Q: A lone tryptophan sits in a strand of the DUF4440 domain-containing protein from Bacteroidota, at a site otherwise built mostly from helices and loops. That protein is the target, and the binder is an antibody Fv.

Target: MKDQIMTNKQQIELVMTAFVKAGDNSDINLLDVVLHEDFRVTSNRFMGTSGVTVIDKKQYIANVRKGVFGGIPRKMKIESINYCESIANVTLRLESAENHFVSYNSLFLDFDNRWKLIHNLAVVNAK

Starting Fv: VH: EVQLVQSGAEVKKPGSSVKVSCKASGGDFRSEGISWVRQAPGQGLEWMGGIIPLYGIANYAQKFQGRVTITADESTSTAYMELSSLRSEDTAVYYCARELVTALILDSWGQGTLVTVSS VL: NFMLTQPHSVSESPGKTVTISCTRSSGSFRNFYVYWYQQRPGSAPTTVIYRDNKRFSGVPDRFSGSIDSSSNSASLTISGLKTEDEADYYCQSADNSGTILVFGGGTKLTVL

Predicted structure:
Amino acid sequence: MKDQIMTNKQQIELVMTAFVKAGDNSDINLLDVVLHEDFRVTSNRFMGTSGVTVIDKKQYIANVRKGVFGGIPRKMKIESINYCESIANVTLRLESAENHFVSYNSLFLDFDNRWKLIHNLAVVNAK
Amino acid sequence: EVQLVQSGAEVKKPGSSVKVSCKASGGDFRSEGISWVRQAPGQGLEWMGGIIPLYGIANYAQKFQGRVTITADESTSTAYMELSSLRSEDTAVYYCARELVTALILDSWGQGTLVTVSS
Amino acid sequence: NFMLTQPHSVSESPGKTVTISCTRSSGSFRNFYVYWYQQRPGSAPTTVIYRDNKRFSGVPDRFSGSIDSSSNSASLTISGLKTEDEADYYCQSADNSGTILVFGGGTKLTVL
Repeated sequence: MKDQIMTNKQQIELVMTAFVKAGDNSDINLLDVVLHEDFRVTSNRFMGTSGVTVIDKKQYIANVRKGVFGGIPRKMKIESINYCESIANVTLRLESAENHFVSYNSLFLDFDNRWKLIHNLAVVNAK
Repeated sequence: EVQLVQSGAEVKKPGSSVKVSCKASGGDFRSEGISWVRQAPGQGLEWMGGIIPLYGIANYAQKFQGRVTITADESTSTAYMELSSLRSEDTAVYYCARELVTALILDSWGQGTLVTVSS
Repeated sequence: NFMLTQPHSVSESPGKTVTISCTRSSGSFRNFYVYWYQQRPGSAPTTVIYRDNKRFSGVPDRFSGSIDSSSNSASLTISGLKTEDEADYYCQSADNSGTILVFGGGTKLTVL
């Protein structure tokens, strides 16, 4: 009997689910393994500020560790998954008790044949 | 965090089957992989197989193909491993472990379930 | 399928350094991560090293991991050996599909 192999779409979905749940649960080890080493978050008008904020992987993990980001449960909906060869885009909508989130996410298929999140572009709005 | 609690020890006769349960809490059961690893007395760790509950996809080591069935029940957050046609060499401690399938880490382990196969 | 080969046992004195090897029979460690687990008698295994060289939460910095691509081997190195390091150590990796996990045979570390 032959083992089943997850499709690229299934793998990408698991990476996005793991990313959201790692943030919600402040799971630093899970977060480290789902993020590409060159991961960036870019936010426009983050929490009512003017302008653009860019945070690299190290800074993002530090902010989750300190409790600045994450630690709050969110409901997740994947609106779309598109991929071509070794690149992918995912649109997410997330909802916490107090906020709505929309994010566009870019993933790479890395050298180990694992999809990893390399960019998160996000908007956060209060309810 | 994630905790895995397994069913209790069992004594079985050769030729019978055993079904061990593994209840997960503290995580998102759907997004976790659950792996089963056994260890015979004085021996090393041996991966048997695993499951991804979200998709119902189960994979097995070739050695156990045809004798092992791994399933998951999302409503109870419980994974199961059933090993059939038991032999004395199947006497072992059976562990479940959370597999972070995106990174292949077995990062949380159950307490183990001793299965003894004897006449 | 592939195998991970470890020495059956290693020993060294407290305060010294020991290295435990793990050789992969097919597929390059350039393309596949290695993971290391510690198991003390009567206990479930615990994660020591993941993704070749990253220490798991709570693991002392005297534990380190490395890869030697030329010999297709991974190494767990423990410096400043302590008696509590006496345990069985397992390497683990995945097959080409990433769906099948394989453990090495395990190495018993004795601290004299």

How should I read the comparisons?

A: Every structure and every verdict on binding here comes from computation, not from experiment. H: and L: mark the antibody's heavy and light chains, each numbered sequentially, and target residues have no prefix. Each mutant is made from the working design, the best so far, and compared with it.

Q: What does H:Y55→R do in CDR-H2?

A: The starting Fv cannot be placed reliably on the target, so the tyrosine's partners are unknown. The mutant ranks worse and is set aside. Its placement is also uncertain, leaving no structural explanation.

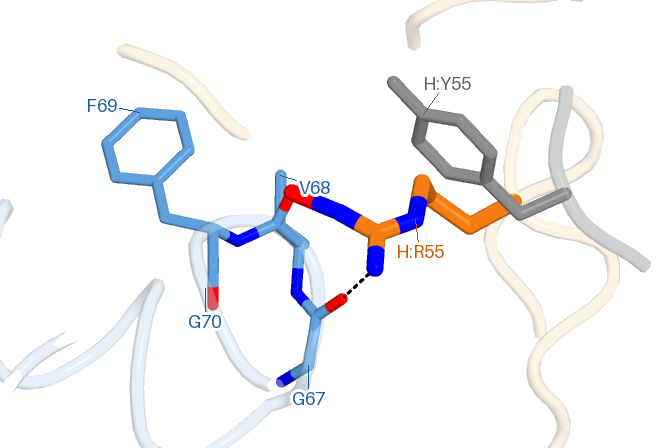
H:Y55→R near target V68 and F69, with the old binder laid onto the new pose; close-ups show the old side chain gray, the new one orange and target residues blue. Each close-up shows one of several predicted models, with close polar atoms joined by dashes; only those that persist from model to model count as bonds in the text.

Q: And H:S31→V in CDR-H1?

A: The serine's contacts are likewise unknown. Predicted binding is improved, and this becomes the working design. The model now settles on a pose, with the valine against target L14, T17 and A18. A small nonpolar side chain probably suits this largely hydrophobic helix face better than a hydroxyl.

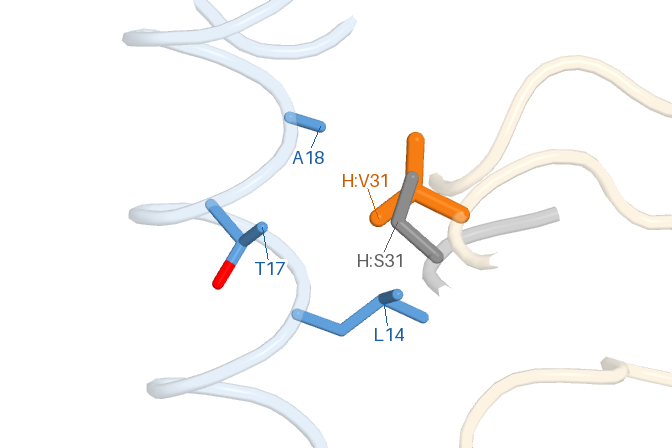
H:S31→V with target L14, T17 and A18.

Q: What about H:P53→V in CDR-H2?

A: The proline makes no lasting contact with the target. The mutant ranks better and is carried forward. Valine makes none either, but H:V31 now reaches K21, while H:I52 leaves L14 and H:Q65 loses a hydrogen bond to D3. Replacing proline may act indirectly, letting the loop settle differently.

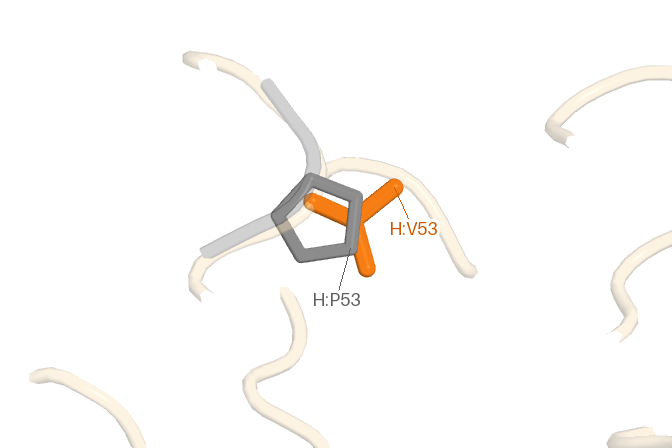
H:P53→V, with no target residue near enough to draw.

Q: Suppose H:N59→Y in CDR-H2 comes with H:R98→Q and H:A103→Q in CDR-H3?

A: H:N59 hydrogen-bonds to the backbone of Q4, H:R98 forms a salt bridge with D27, and H:A103 rests on V33. Predicted affinity falls sharply, and all three mutations are dropped. No dependable pose remains. Lost polar pairings or added bulk could be responsible, but this mutant cannot separate them.

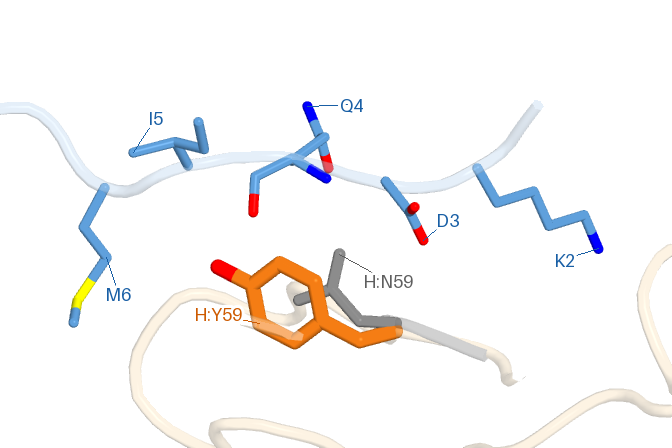
H:N59→Y near target D3, Q4 and I5, with the mutant laid onto the earlier pose.

Q: How does H:I57→R fare in CDR-H2?

A: The isoleucine lies against Q4 and M6. Arginine is predicted to impair binding greatly, so isoleucine stays. The model can no longer place the antibody with confidence. A long, charged side chain plausibly fits poorly where a compact hydrophobic one meets methionine.

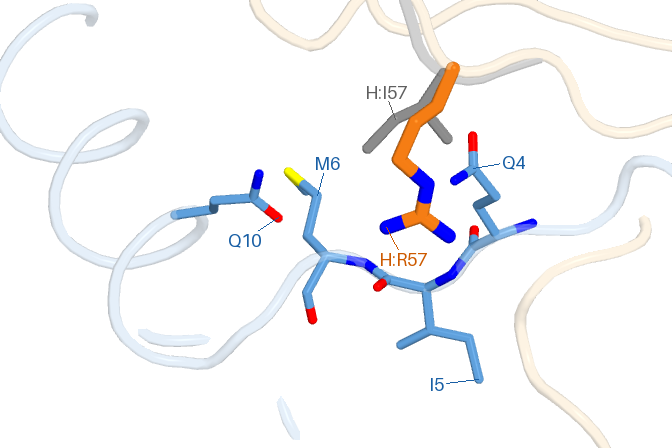
H:I57→R near target Q4, M6 and Q10, with the mutant overlaid on the earlier pose.

Q: And H:L100→Y in CDR-H3?

A: The leucine nestles among N29, L30 and V33. The mutant ranks far worse and is discarded. Its pose is unreliable, so the reason is a guess: the larger, rigid ring may not fit leucine's space.

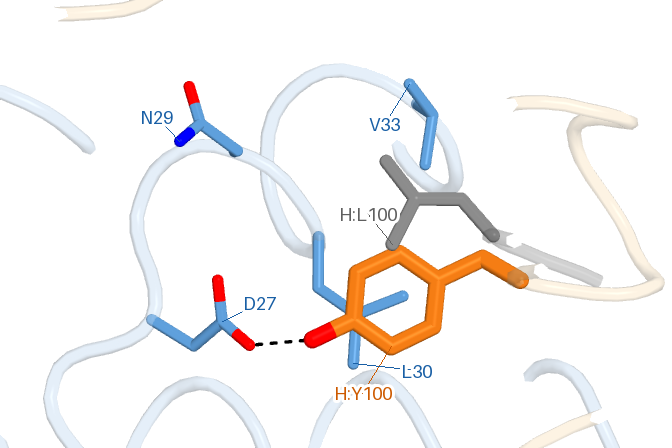
H:L100→Y with target N29, L30 and V33.

Q: What happens with H:L54→M in CDR-H2?

A: The leucine touches target L14. Predicted affinity rises substantially, and methionine joins the working design. It reaches both L14 and T17, although H:V31 loses K21 and H:T102 loses V15. Its flexible, unbranched chain may follow the helix surface more closely.

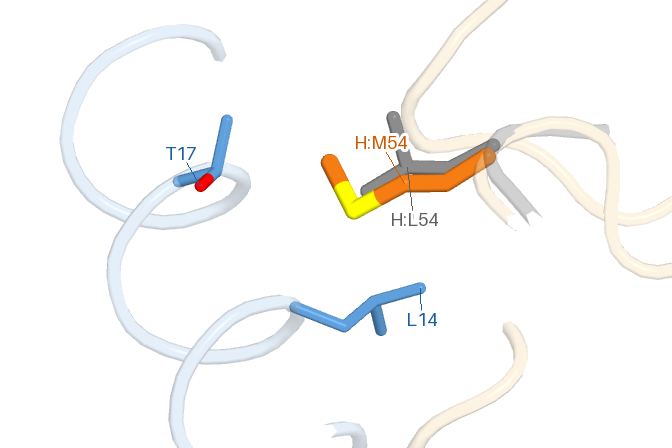
H:L54→M with target L14 and T17.

Q: On the light chain, what about L:V34→A in CDR-L1?

A: This valine has no regular partner on the target. Predicted binding is essentially unchanged, and valine is retained. Alanine has no partner either, which probably explains the indifference.

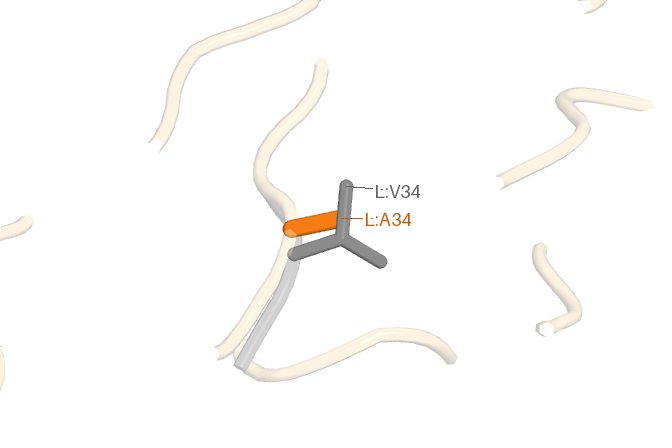
L:V34→A, with no target residue close enough to show.

Q: What does H:R98→K do in CDR-H3?

A: The arginine pairs with D27. By the model, the mutant is much less likely to bind, so arginine stays. Lysine holds no steady contact, H:D107 loses its hydrogen bond to N29, and H:M54 leaves T17. H:T102 regains V15 and L:K54 gains a salt bridge with D32, apparently without compensating. Positive charge alone seems insufficient: D27 may need the reach and geometry of arginine's guanidinium group.

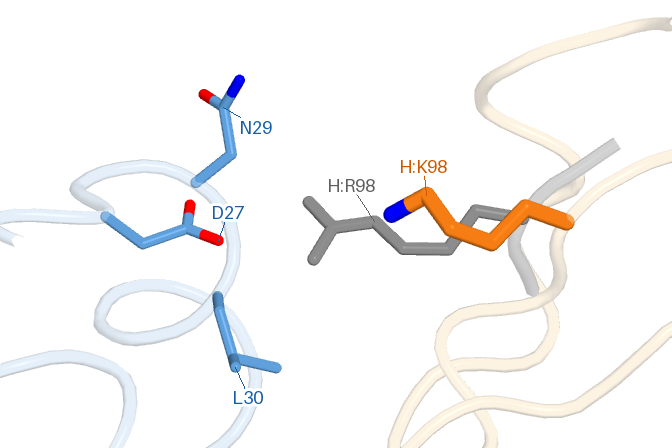
H:R98→K with target D27, N29 and L30.

Q: And L:T99→S in CDR-L3?

A: The threonine only grazes D3, Q4 and I5. The mutant ranks about the same and is not adopted. Serine still brushes Q4 and I5, suggesting that threonine's methyl group adds little.

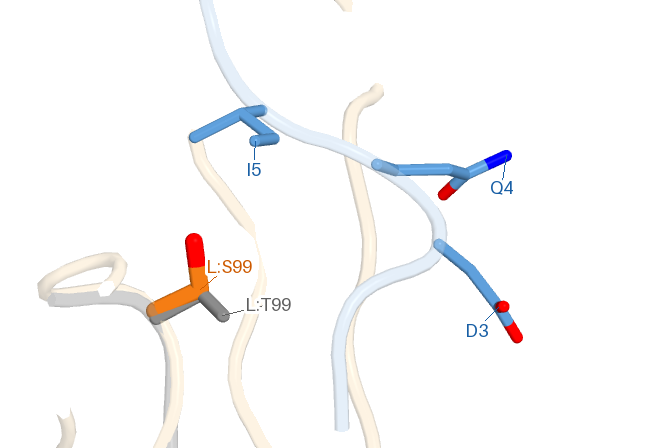
L:T99→S with target D3, Q4 and I5.

Q: What about H:D28→F in CDR-H1, L:Y33→T in CDR-L1 and L:Y50→R in the framework, together?

A: H:D28 lies against K21, L:Y33 rests on F111 and D112, and L:Y50 hydrogen-bonds to D32. The combination is predicted to improve binding, and all three are kept.

H:F28 still meets K21, L:T33 just skims D112, and L:R50 has no steady partner. H:M54 gains E13, while H:T102 loses target V34 and L:R51 loses its packing and backbone hydrogen bond with V33. The phenyl ring may suit the hydrocarbon stem of K21, but the contacts do not clearly explain the gain, and no single mutation can take the credit.

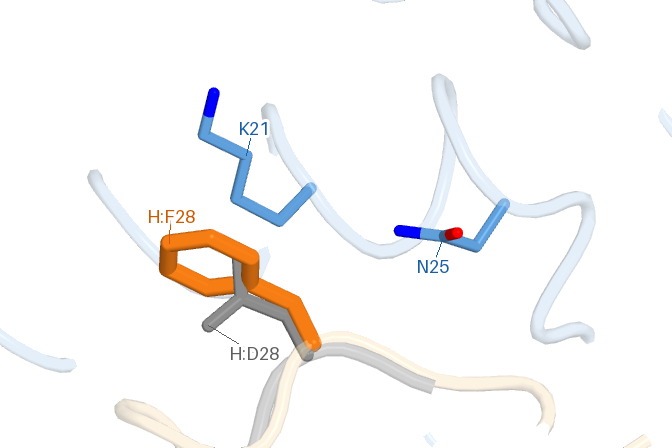
H:D28→F with target K21 and N25.

Q: How does L:F56→L fare in CDR-L2?

A: The phenylalanine leans on N29. Predicted affinity holds about level, and the working design stands. Leucine hardly reaches N29, and H:N59 loses its packing against Q4, so those contacts seem to contribute little.

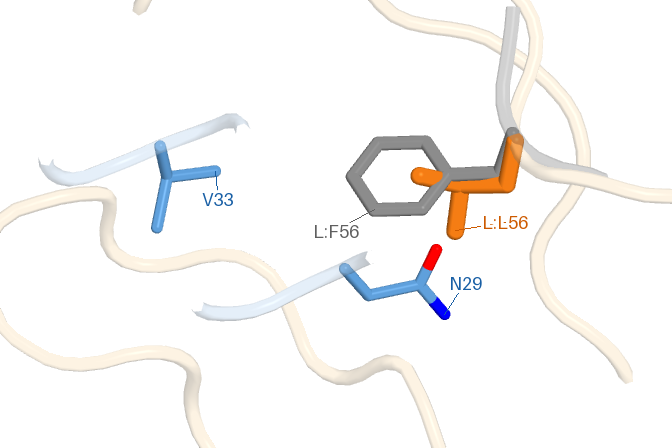
L:F56→L with target N29 and V33.

Q: Suppose H:V31→N in CDR-H1 is combined with L:R30→G in CDR-L1 and L:T99→R in CDR-L3?

A: H:V31 covers L14, T17 and A18, L:R30 has no lasting contact, and L:T99 now hydrogen-bonds to D3. Predicted binding is greatly reduced, and none is kept.

The asparagine hydrogen-bonds to the backbone of L14 and A18 and touches T17 and A18. L:R99 forms a salt bridge with D3 and meets I5, while L:G30 makes no steady contact. Some packing is gained elsewhere, but H:N59 loses its hold on Q4. Burying a polar amide may cost more than the new bonds repay, though either light-chain mutation could also be responsible.

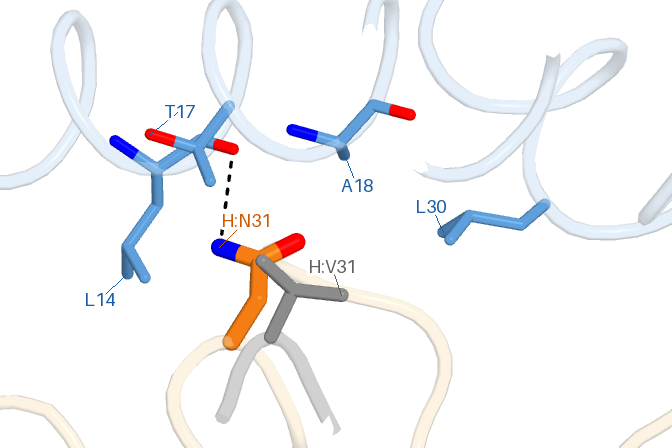
H:V31→N with target L14, T17, A18 and L30.

Q: And H:R98→L in CDR-H3, with L:F56→V and L:S57→K in CDR-L2?

A: The arginine bridges to D27, the phenylalanine contacts N29, and the serine has no regular partner. This mutant ranks far worse and is set aside. None of the new side chains engages the target steadily. H:L100 loses L30 and H:D107 loses N29, despite gains that include a hydrogen bond from L:R50 to N29. The missing salt bridge is a likely cause, given H:R98→K, but it is not isolated here.

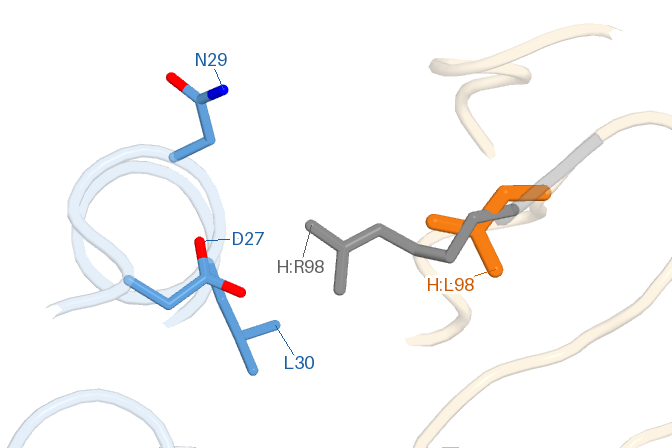
H:R98→L with target D27, N29 and L30.

Q: What does L:T33→L do in CDR-L1?

A: The threonine makes only glancing contact with D112. Predicted binding is about the same, so threonine remains. Leucine's contact is equally faint, as might be expected at the rim of an interface.

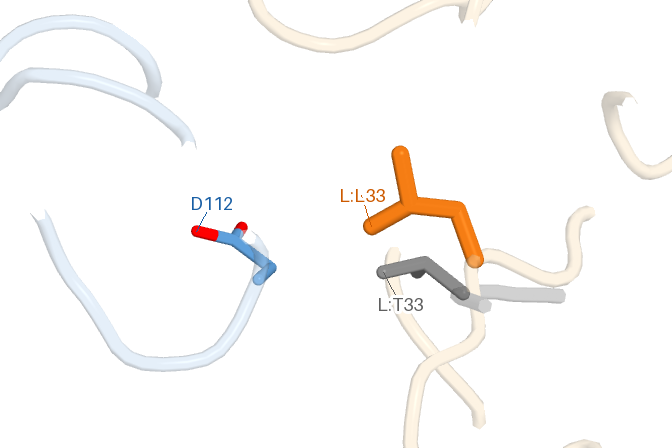
L:T33→L with target D112.

Q: What about H:V101→P in CDR-H3?

A: The valine sits against target L14. The ranking hardly moves, and valine stays. Proline touches both L14 and L30, and H:T102 gains packing against R114. The loop appears to tolerate the ring, but the extra contacts bring no clear benefit.

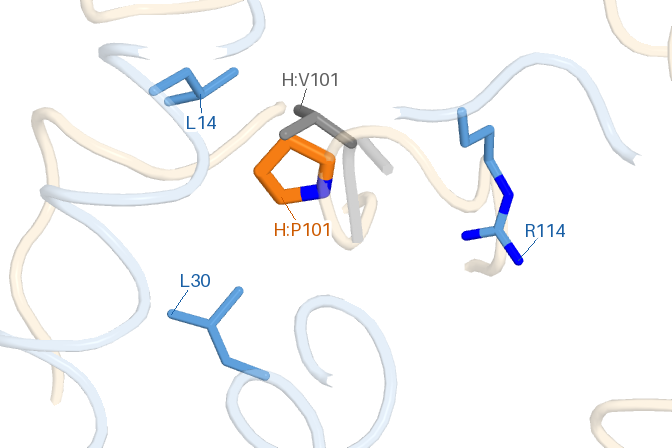
H:V101→P with target L14, L30 and R114.

Q: Which design ranks best overall?

A: The one carrying H:D28→F, H:S31→V, H:P53→V, H:L54→M, L:Y33→T and L:Y50→R. It ranks far better than the start, and its interface is confidently predicted.

Final Fv: VH: EVQLVQSGAEVKKPGSSVKVSCKASGGFFRVEGISWVRQAPGQGLEWMGGIIVMYGIANYAQKFQGRVTITADESTSTAYMELSSLRSEDTAVYYCARELVTALILDSWGQGTLVTVSS VL: NFMLTQPHSVSESPGKTVTISCTRSSGSFRNFTVYWYQQRPGSAPTTVIRRDNKRFSGVPDRFSGSIDSSSNSASLTISGLKTEDEADYYCQSADNSGTILVFGGGTKLTVL

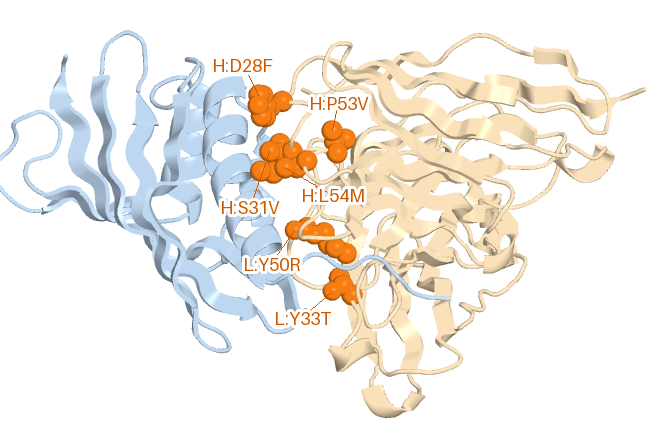
The final complex, with the target pale blue, the binder pale orange and side chains that differ from the start as orange spheres.

Q: So what does this target want from a binder?

A: The predictions favor an interface led by the heavy chain, with nonpolar side chains along the helix from E13 to K21. Compact H:V31 and flexible H:M54 each have support from a single mutation, whereas H:F28 is supported only as part of a group. Valine ranks above proline at H:53 without steadily touching the target.

Near the target's N-terminus, the model favors hydrophobic H:I57 against Q4 and M6. It also places hydrogen bonds from H:N59 to the Q4 backbone, and from H:Y55 to E13 and the Q10 backbone. In CDR-H3, it prefers arginine at H:98 for D27, and leucine at H:100 against N29, L30 and V33.

The predictions argue against lysine at H:98, tyrosine at H:100 and arginine at H:55 or H:57. The single substitutions at L:33, L:34, L:56, L:99 and H:101 make little difference. Additional contacts alone do not raise predicted affinity, so the priority is to preserve the hydrophobic fit and the arginine salt bridge to D27.